An aspartate in a loop of the target, a DUF2577 family protein from Bacillaceae, lay at the heart of this site, flanked by polar and hydrophobic loop residues and by nearby strands. The binder was a nanobody, numbered here sequentially along its chain rather than by an antibody scheme. Every structure, and every gain, loss or tie in binding, was computed rather than measured.

Target sequence: MLQKRLHKEGGAISQLLQNIRQIGYNKVVDIEYGTVTSAQPELEVVLDTDSIPLDANDIVVAWQLGAHERITESGEVIRFRSALEVGDRVIVACMDQKQQWFLLDKVAD

Starting nanobody: EVQLVESGGGLVQAGESLRLSCAASGSTSGIHKMGWYRQPPGKQREGVAAIISSGKIYYAESVKGRFAISKANAKNTVYLQMNSLRPEDTAVYYCKVQQPYIGYWGQGTQVTVSS

Computed backbone of the complex, before any changes:
């Protein structure tokens, strides 16, 4: 049983607002697989569900997947090349309403 | 915000042609990709063709050689010439316009190809 209205004072509108907060409005986010078809800087990724590639202007790449540097506690600089190579399988998040894409990580072999 | 106006759909017989157009208005600076998707009855929306600002063009394999995408930059308008239409091309066709990290969809135009 869904709990009875939290209180009758404030009526149906107060109860509705509380229900909305409890359930939450979520943006629809879909998680899809894709394949890298062109490496950075001219990145292209083809999703399994779409034959039109995502290009570098369409997709936000997680920082650790691109070229970057890390600094150890001892001060040593470690440089990493882009991890994205043609043929790589990747995990992509899509925000349905805004048509934004985020390249989250590679699929492990 | 970008507004899209699609036109050119309709009912045609197999083998005939249609030309779709989509005019973009509003905050159109930064558009780098314009294209067409379609949703056949009972199926998910699928990509058809796209053209990017460099002039590079992508086509779905099922339409290569029959469909041609083009754009009129001065009008922010993209066209889809659909030749040799088949019943399986029946779908609602949607214009899509992409700016960096945000895209816009048209309301769709019905294309029906009878045998």
């Amino acid at each position: 049983m869904l709990q009875k209205r939290l209180h009758k004072e404030g009526g149906a509108i107060s109860q509705l607002l509380q229900n909305i907060r409890q359930i939450g409005y979520n943006k629809v986010v879909d998680i899809e697989y894709g394949t890298v078809t062109s490496a950075q800087p001219e990145l292209e990724v083809v999703l399994d569900t779409d034959s039109i590639p995502l290009d570098a202007n369409d997709i936000v790449v997680a920082w650790q997947l691109g070229a970057h540097e890390r600094i150890t506690e001892s001060g040593e600089v470690i440089r990493f090349r882009s991890a994205l190579e043609v043929g790589d399988r990747v995990i992509v998040a899509c925000m349905d309403q805004k048509q934004q894409w985020f390249l989250l990580d590679k699929v492990a072999d | 915000e970008v507004q899209l106006v699609e036109s050119g759909g309709g009912l045609v017989q197999a083998g005939e042609s249609l030309r779709l157009s989509c005019a973009a208005s509003g905050s159109t600076s930064g558009i780098h990709k314009m294209g067409w998707y379609r949703q056949p009855p009972g199926k998910q929306r699928e990509g058809v063709a796209a053209i990017i600002s460099s002039g590079k063009i992508y086509y779905a394999e099922s339409v290569k050689g029959r469909f041609a995408i083009s754009k009129a930059n001065a009008k922010n308008t993209v066209y889809l010439q659909m030749n040799s239409l088949r019943p399986e091309d029946t779908a609602v066709y949607y214009c899509k316009v992409q700016q960096p990290y945000i895209g816009y969809w048209g309301q769709g135009t019905q294309v029906t190809v009878s045998s």

In the starting model, the nanobody's CDR1 met that aspartate, Asp58, along with the target's Asp55. CDR2 reached the target's Glu44 and Pro53, framework Tyr37 lay against its Asp50 and Ile52, and CDR3 touched both the loop and the stretch from Gln99 to Trp101. Each step applied one or more swaps to the baseline, the best design up to that point.

Once P100N was made, the binder was predicted to grip the target about as tightly as the baseline did. The CDR3 proline had only grazed the target's Asn57, and asparagine found no lasting partner. Neighboring binder residues picked up some packing, to no net benefit, so proline stayed.

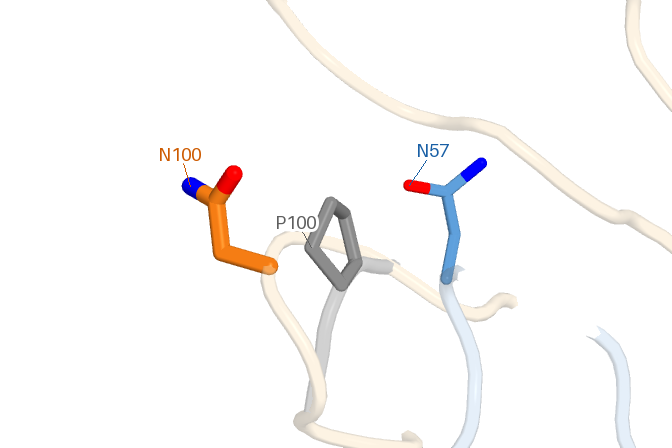
P100N near the target's Asn57, with the old side chain in gray, the new one in orange and target residues in blue. Only one of the repeated predictions is pictured each time, with dashes for its possible hydrogen bonds; only those that persist from model to model count as bonds in the text.

With Y58M/I102T/G103E, predicted binding went down, and the swaps were dropped. In CDR2, Tyr58 had hydrogen-bonded to the target's Glu44 and rested on Pro53, while CDR3 positions 102 and 103 had skimmed its Lys98 and Gln99. The variant could not be placed reliably on the target, and no single swap could be blamed.

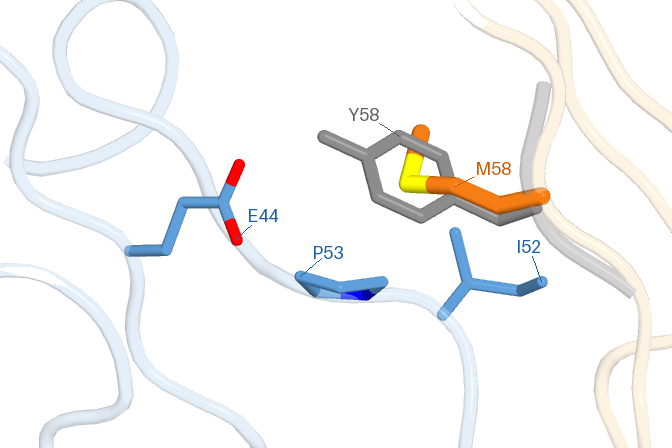
Y58M, overlaid on the earlier design's pose, with the target's Glu44, Ile52 and Pro53.

With G103H in place, the modelled target was engaged better than by the baseline. Where glycine had hardly made contact, histidine hydrogen-bonded to the backbone of the target's Asp58, packed against Asp58, Gln99 and Trp101, and formed a main-chain bond with Gln99. The binder's Gln98 also gained a bond to Asp58. A polar ring apparently filled vacant space between loop and strand, and this became the baseline.

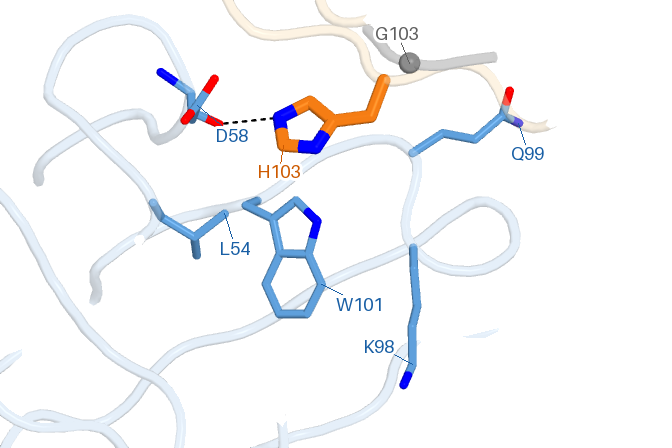
G103H among the target's Asp58, Gln99 and Trp101.

The predicted effect of I52T/S54T/K56R on binding was favorable, and all three CDR2 swaps were carried forward. Ile52 had brushed the target's Asp55, neither threonine made a stable contact, and arginine kept lysine's salt bridge to the target's Glu44. These contacts did not explain the gain.

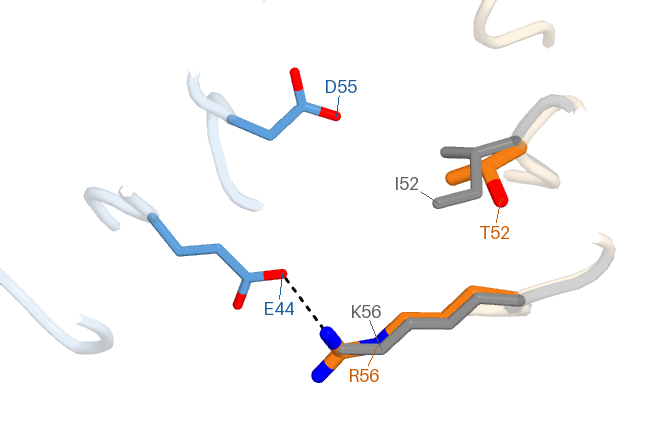
K56R and I52T with the target's Glu44 and Asp55.

For Y101S, computed binding deteriorated sharply versus the baseline. This CDR3 tyrosine had lain across the target's Asn57, Ile59 and Val60. Serine preserved the main-chain bond to Asn57 but none of the packing, probably because it was too small to cover that partly hydrophobic patch. Tyrosine was retained.

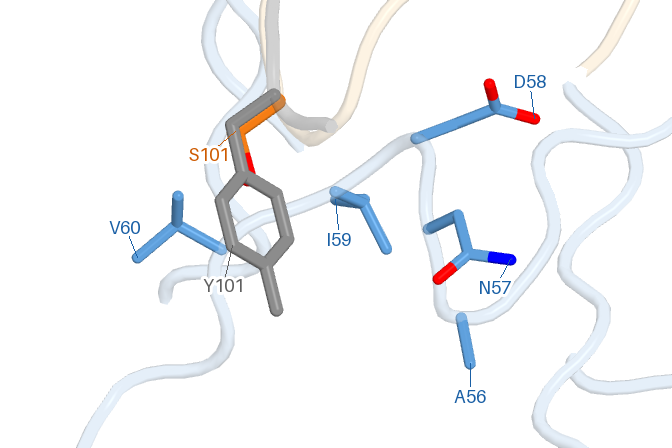
Y101S beside the target's Asn57, Ile59 and Val60.

The H103T variant was set against the baseline, and its predicted binding was far inferior. Threonine still bonded to the target's Gln99 through its backbone and packed there, but no longer reached Asp58 or Trp101. The binder's Ile102 also came away from the target's Gln99 and Gln100. The swap was discarded.

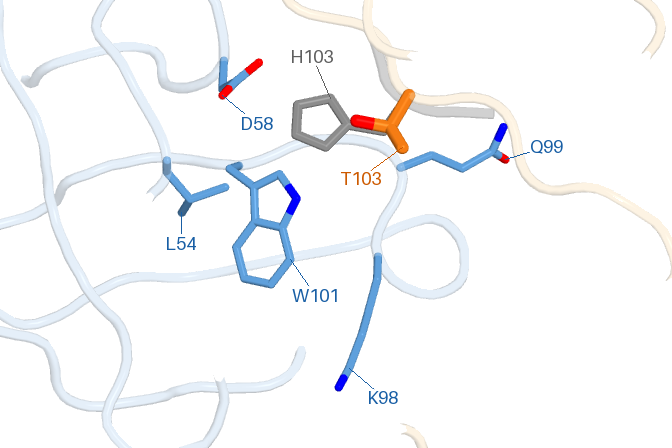
H103T with the target's Asp58, Gln99 and Trp101.

Once H103I was made, the binder was expected to hold the target much more loosely, so histidine remained. Isoleucine likewise touched only the target's Gln99. The binder's Ile102 lost its packing, and framework Trp105 lost a bond to the backbone of the target's Lys98. Neither branched side chain, polar or hydrophobic, seemed able to span the gap to Asp58.

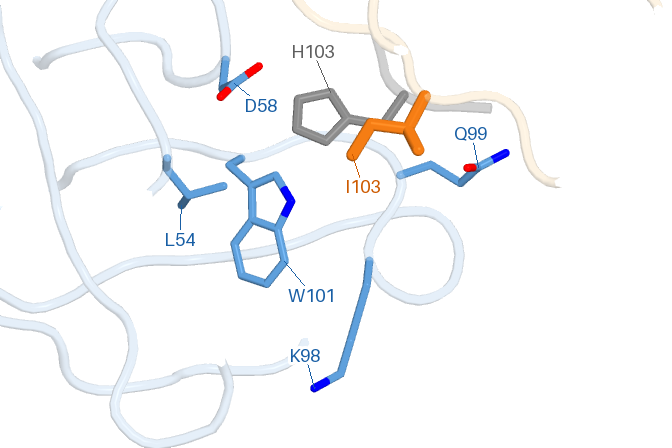
H103I with the target's Asp58, Lys98, Gln99 and Trp101.

Under K33D/R56I/Y101R, predicted binding fell steeply, and the set was rejected. No trustworthy pose emerged. The swaps removed the side chains that had formed salt bridges to the target's Asp55, Asp58 and Glu44, along with the ring over Ile59 and Val60. An acid facing the aspartates plausibly added repulsion, though that effect was not isolated.

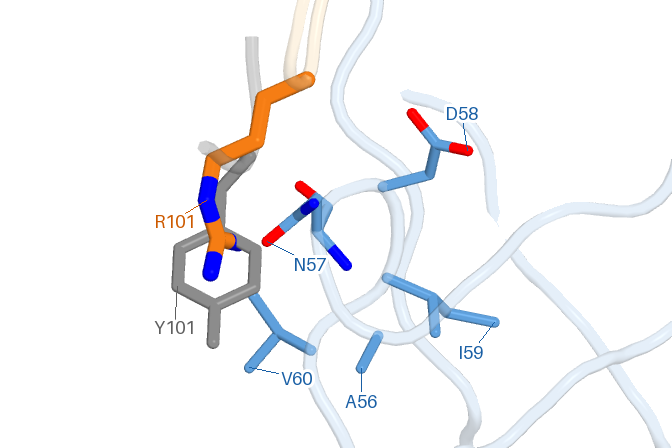
Y101R beside the target's Asn57, Ile59 and Val60.

With H32S in place, the target was engaged far worse in the model, and the baseline stood. The CDR1 histidine had packed on the target's Asn57 and hydrogen-bonded to Asp58. Serine kept the packing but lost the bond, suggesting that it was too short to reach the carboxylate.

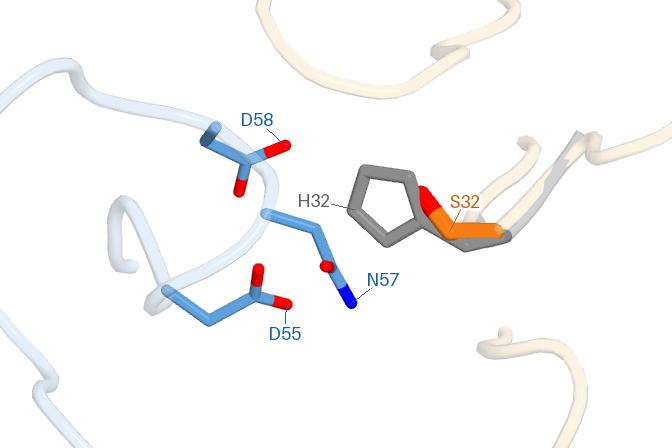
H32S near the target's Asn57 and Asp58.

The computed effect of Y101I was detrimental, and it was not kept. Isoleucine preserved the main-chain bond to the target's Asn57 and the contact with Val60, but gave up packing on Asn57 and Ile59, while the binder's Ile102 left Gln99. It cost less than serine had, consistent with hydrophobic bulk partly replacing the ring.

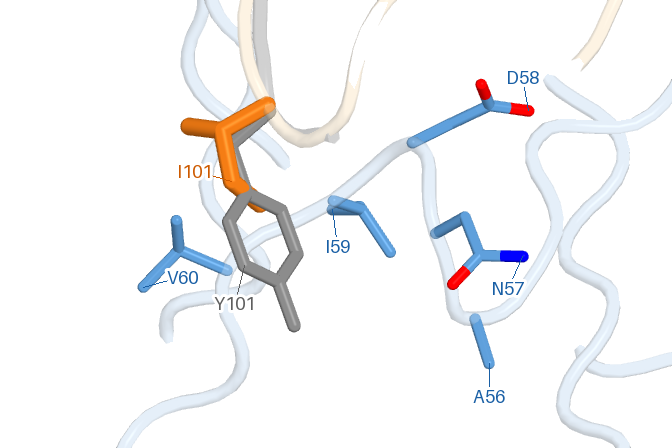
Y101I with the target's Asn57, Ile59 and Val60.

For Y101W, predicted binding declined versus the baseline, which stayed unchanged. Tryptophan covered the target's Asp58, Ile59 and Val60 and added a bond to the Ile59 backbone, and the binder's His103 gained one to Asp58. However, packing on the target's Asn57 disappeared, as did the binder's Ile102 contacts with Gln99 and Gln100. The larger ring may have gained its hold at its neighbor's expense.

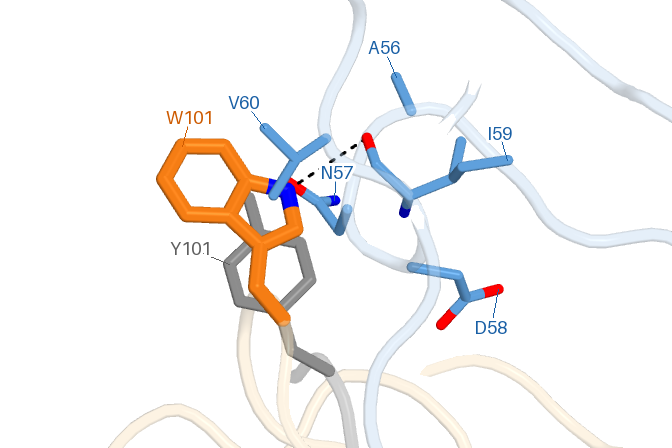
Y101W against the target's Asp58, Ile59 and Val60.

Set against the baseline, R56I/Y58P/Y101W proved far inferior in predicted binding and was abandoned. Tryptophan made extensive contact from the target's Ala56 to Val60, but the new CDR2 isoleucine and proline lost the hold on Glu44 and Pro53. Since tryptophan alone had cost less, the CDR2 swaps together probably deepened the loss.

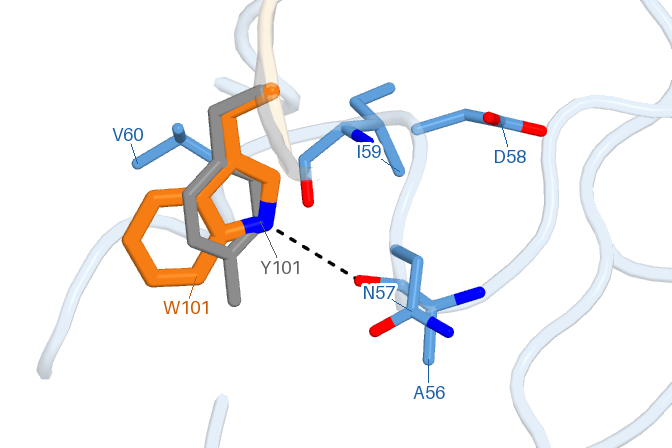
Y101W along the target's Ala56 to Val60.

Once Q98N was made, the binder was predicted to grip more tightly, giving a new baseline. The shorter CDR3 amide still hydrogen-bonded to the target's Asp58. The binder's Tyr101 now packed on that aspartate too, and His103 traded its bond to the Asp58 backbone for one to the side chain, releasing the target's Trp101. The shortening may have let CDR3 settle more closely around the acid.

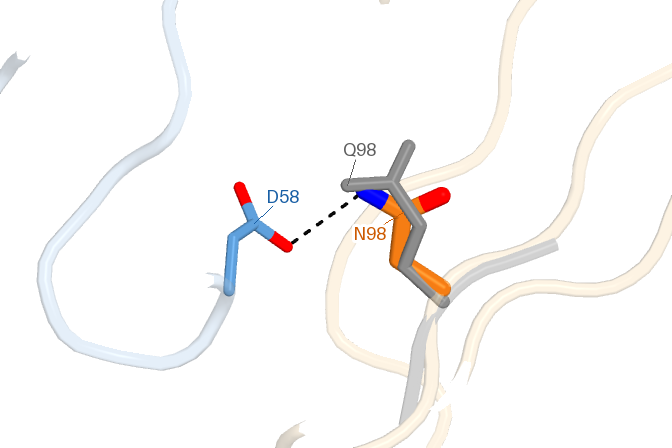
Q98N beside the target's Asp58.

With Y58L/P100E/Y101N, modelled binding dropped, and none of the swaps was adopted. Leucine kept the target's Pro53 but lost Glu44, and glutamate only skimmed Asn57 and Asp58. Asparagine touched just the target's Val60, losing the main-chain bond to Asn57, and the binder's His103 slipped back toward its earlier contacts. The individual costs could not be separated.

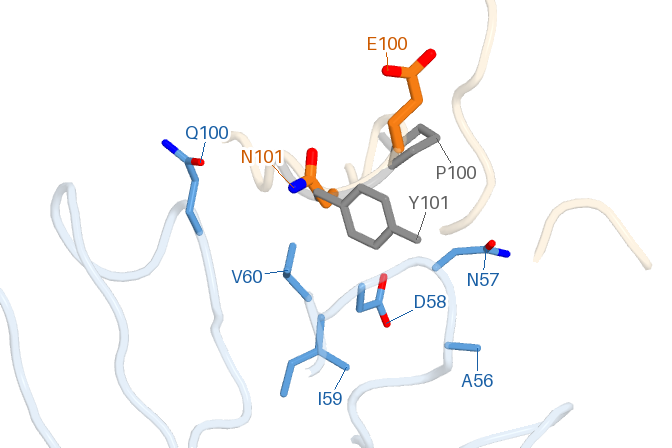
Y101N and P100E near the target's Asn57, Asp58 and Val60.

With Y101D in place, predicted engagement was much poorer than the baseline's. Aspartate lost both the packing and the bond to the target's Asn57, and the binder's Ile102 detached from Gln99 and Gln100. A short acid presumably suited neither the hydrophobic patch nor the target's nearby Asp58, and tyrosine stayed.

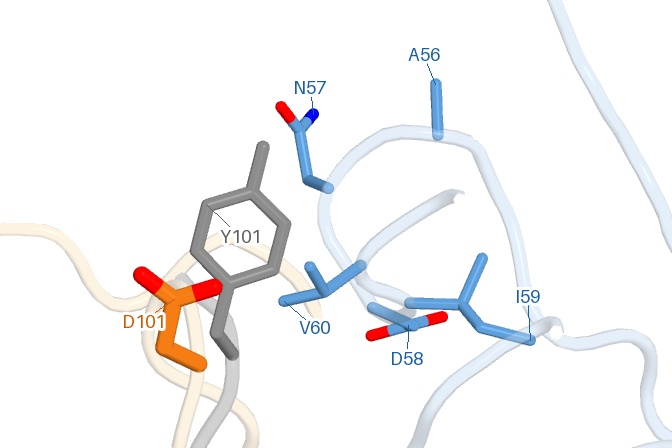
Y101D with the target's Asn57, Asp58, Ile59 and Val60.

The predicted effect of Y58V was neutral, leaving the baseline as it was. Valine still packed on the target's Pro53 but could not hydrogen-bond to Glu44. That bond therefore appeared dispensable, at least with the binder's Arg56 still paired to the glutamate.

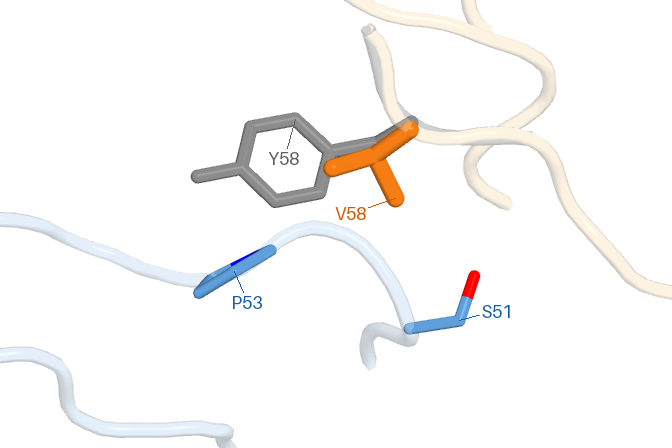
Y58V near the target's Ser51 and Pro53, with the old binder overlaid on the new pose.

For K33N, computed binding weakened greatly, so lysine was retained. It had formed salt bridges with the target's Asp55 and Asp58 and bonded to the Pro53 backbone. Asparagine still hydrogen-bonded to both acids, but the backbone bond and some CDR3 packing were lost. Neutral hydrogen bonds were apparently no substitute for a long, positively charged side chain.

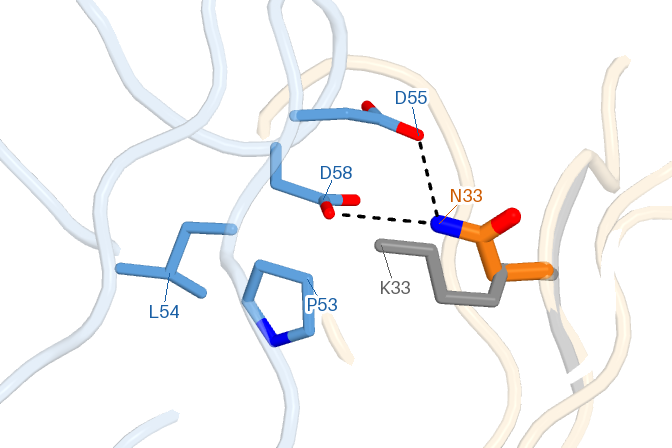
K33N with the target's Pro53, Asp55 and Asp58.

Compared with the baseline, K33N/R56K/Y104A was far inferior in predicted binding and was set aside. Here asparagine made no stable contact, lysine maintained the salt bridge to the target's Glu44, and alanine lost a glancing CDR3 contact with Gln99. K33N had already caused a large loss alone and was the likeliest cause.

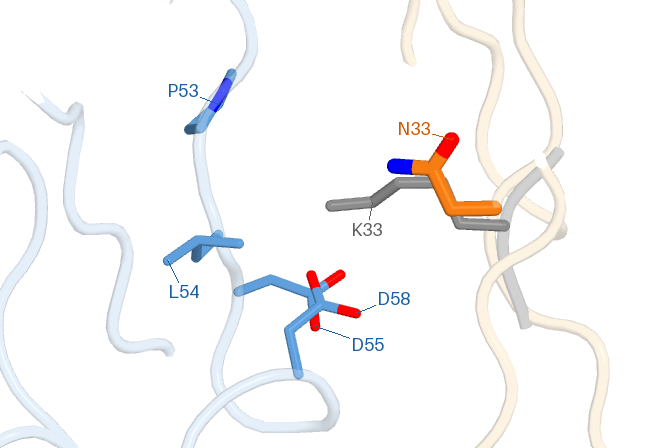
K33N near the target's Pro53, Asp55 and Asp58.

Once R56K alone was made, the binder was expected to hold about as tightly as the baseline, which kept its arginine. Either residue formed the salt bridge with the target's Glu44. This suggested that the earlier CDR2 gain owed little to arginine itself.

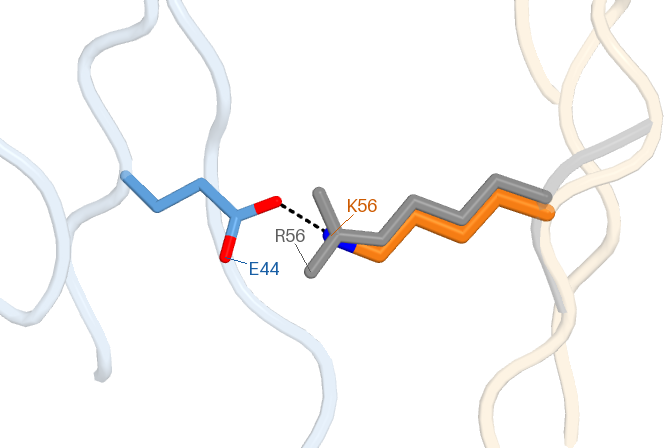
R56K facing the target's Glu44.

The best design overall carried I52T/S54T/K56R/Q98N/G103H. It was predicted to bind far better than the starting nanobody, with a confidently modelled interface.

Final nanobody: EVQLVESGGGLVQAGESLRLSCAASGSTSGIHKMGWYRQPPGKQREGVAAITSTGRIYYAESVKGRFAISKANAKNTVYLQMNSLRPEDTAVYYCKVNQPYIHYWGQGTQVTVSS

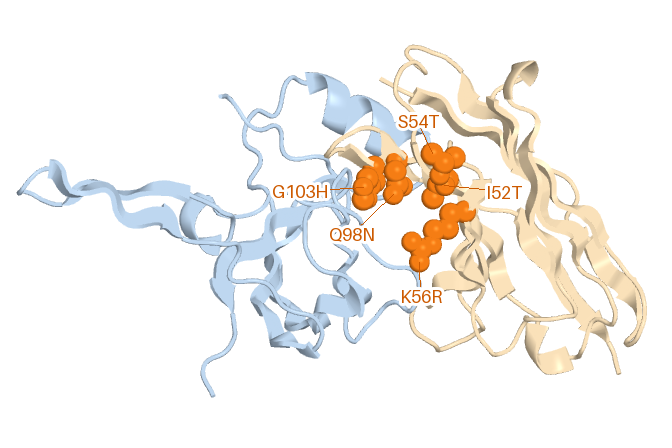
The final complex, with the target in pale blue, the binder in pale orange and side chains that differ from the start as orange spheres.

The predictions favored a binder that surrounded the target's Asp58 with hydrogen-bond donors and positive charge: histidine at 32, lysine at 33 (also reaching Asp55), asparagine at 98, and histidine at 103, bridging to the target's Gln99. At binder position 101 they favored tyrosine, whose ring covered the target's Asn57 to Val60 while leaving the binder's Ile102 against Gln99 and Gln100.

The edge of the site looked more tolerant, accepting lysine or arginine at 56 opposite the target's Glu44, and tyrosine or valine at 58 over its Pro53. The binder's Tyr37 and Ala50 packed on the target's Ile52 but were never varied. The predictions argued against removing the charge at 33, shortening the side chain at 32, putting threonine or isoleucine at 103, and replacing Tyr101 with a larger ring or a smaller residue, especially serine or aspartate.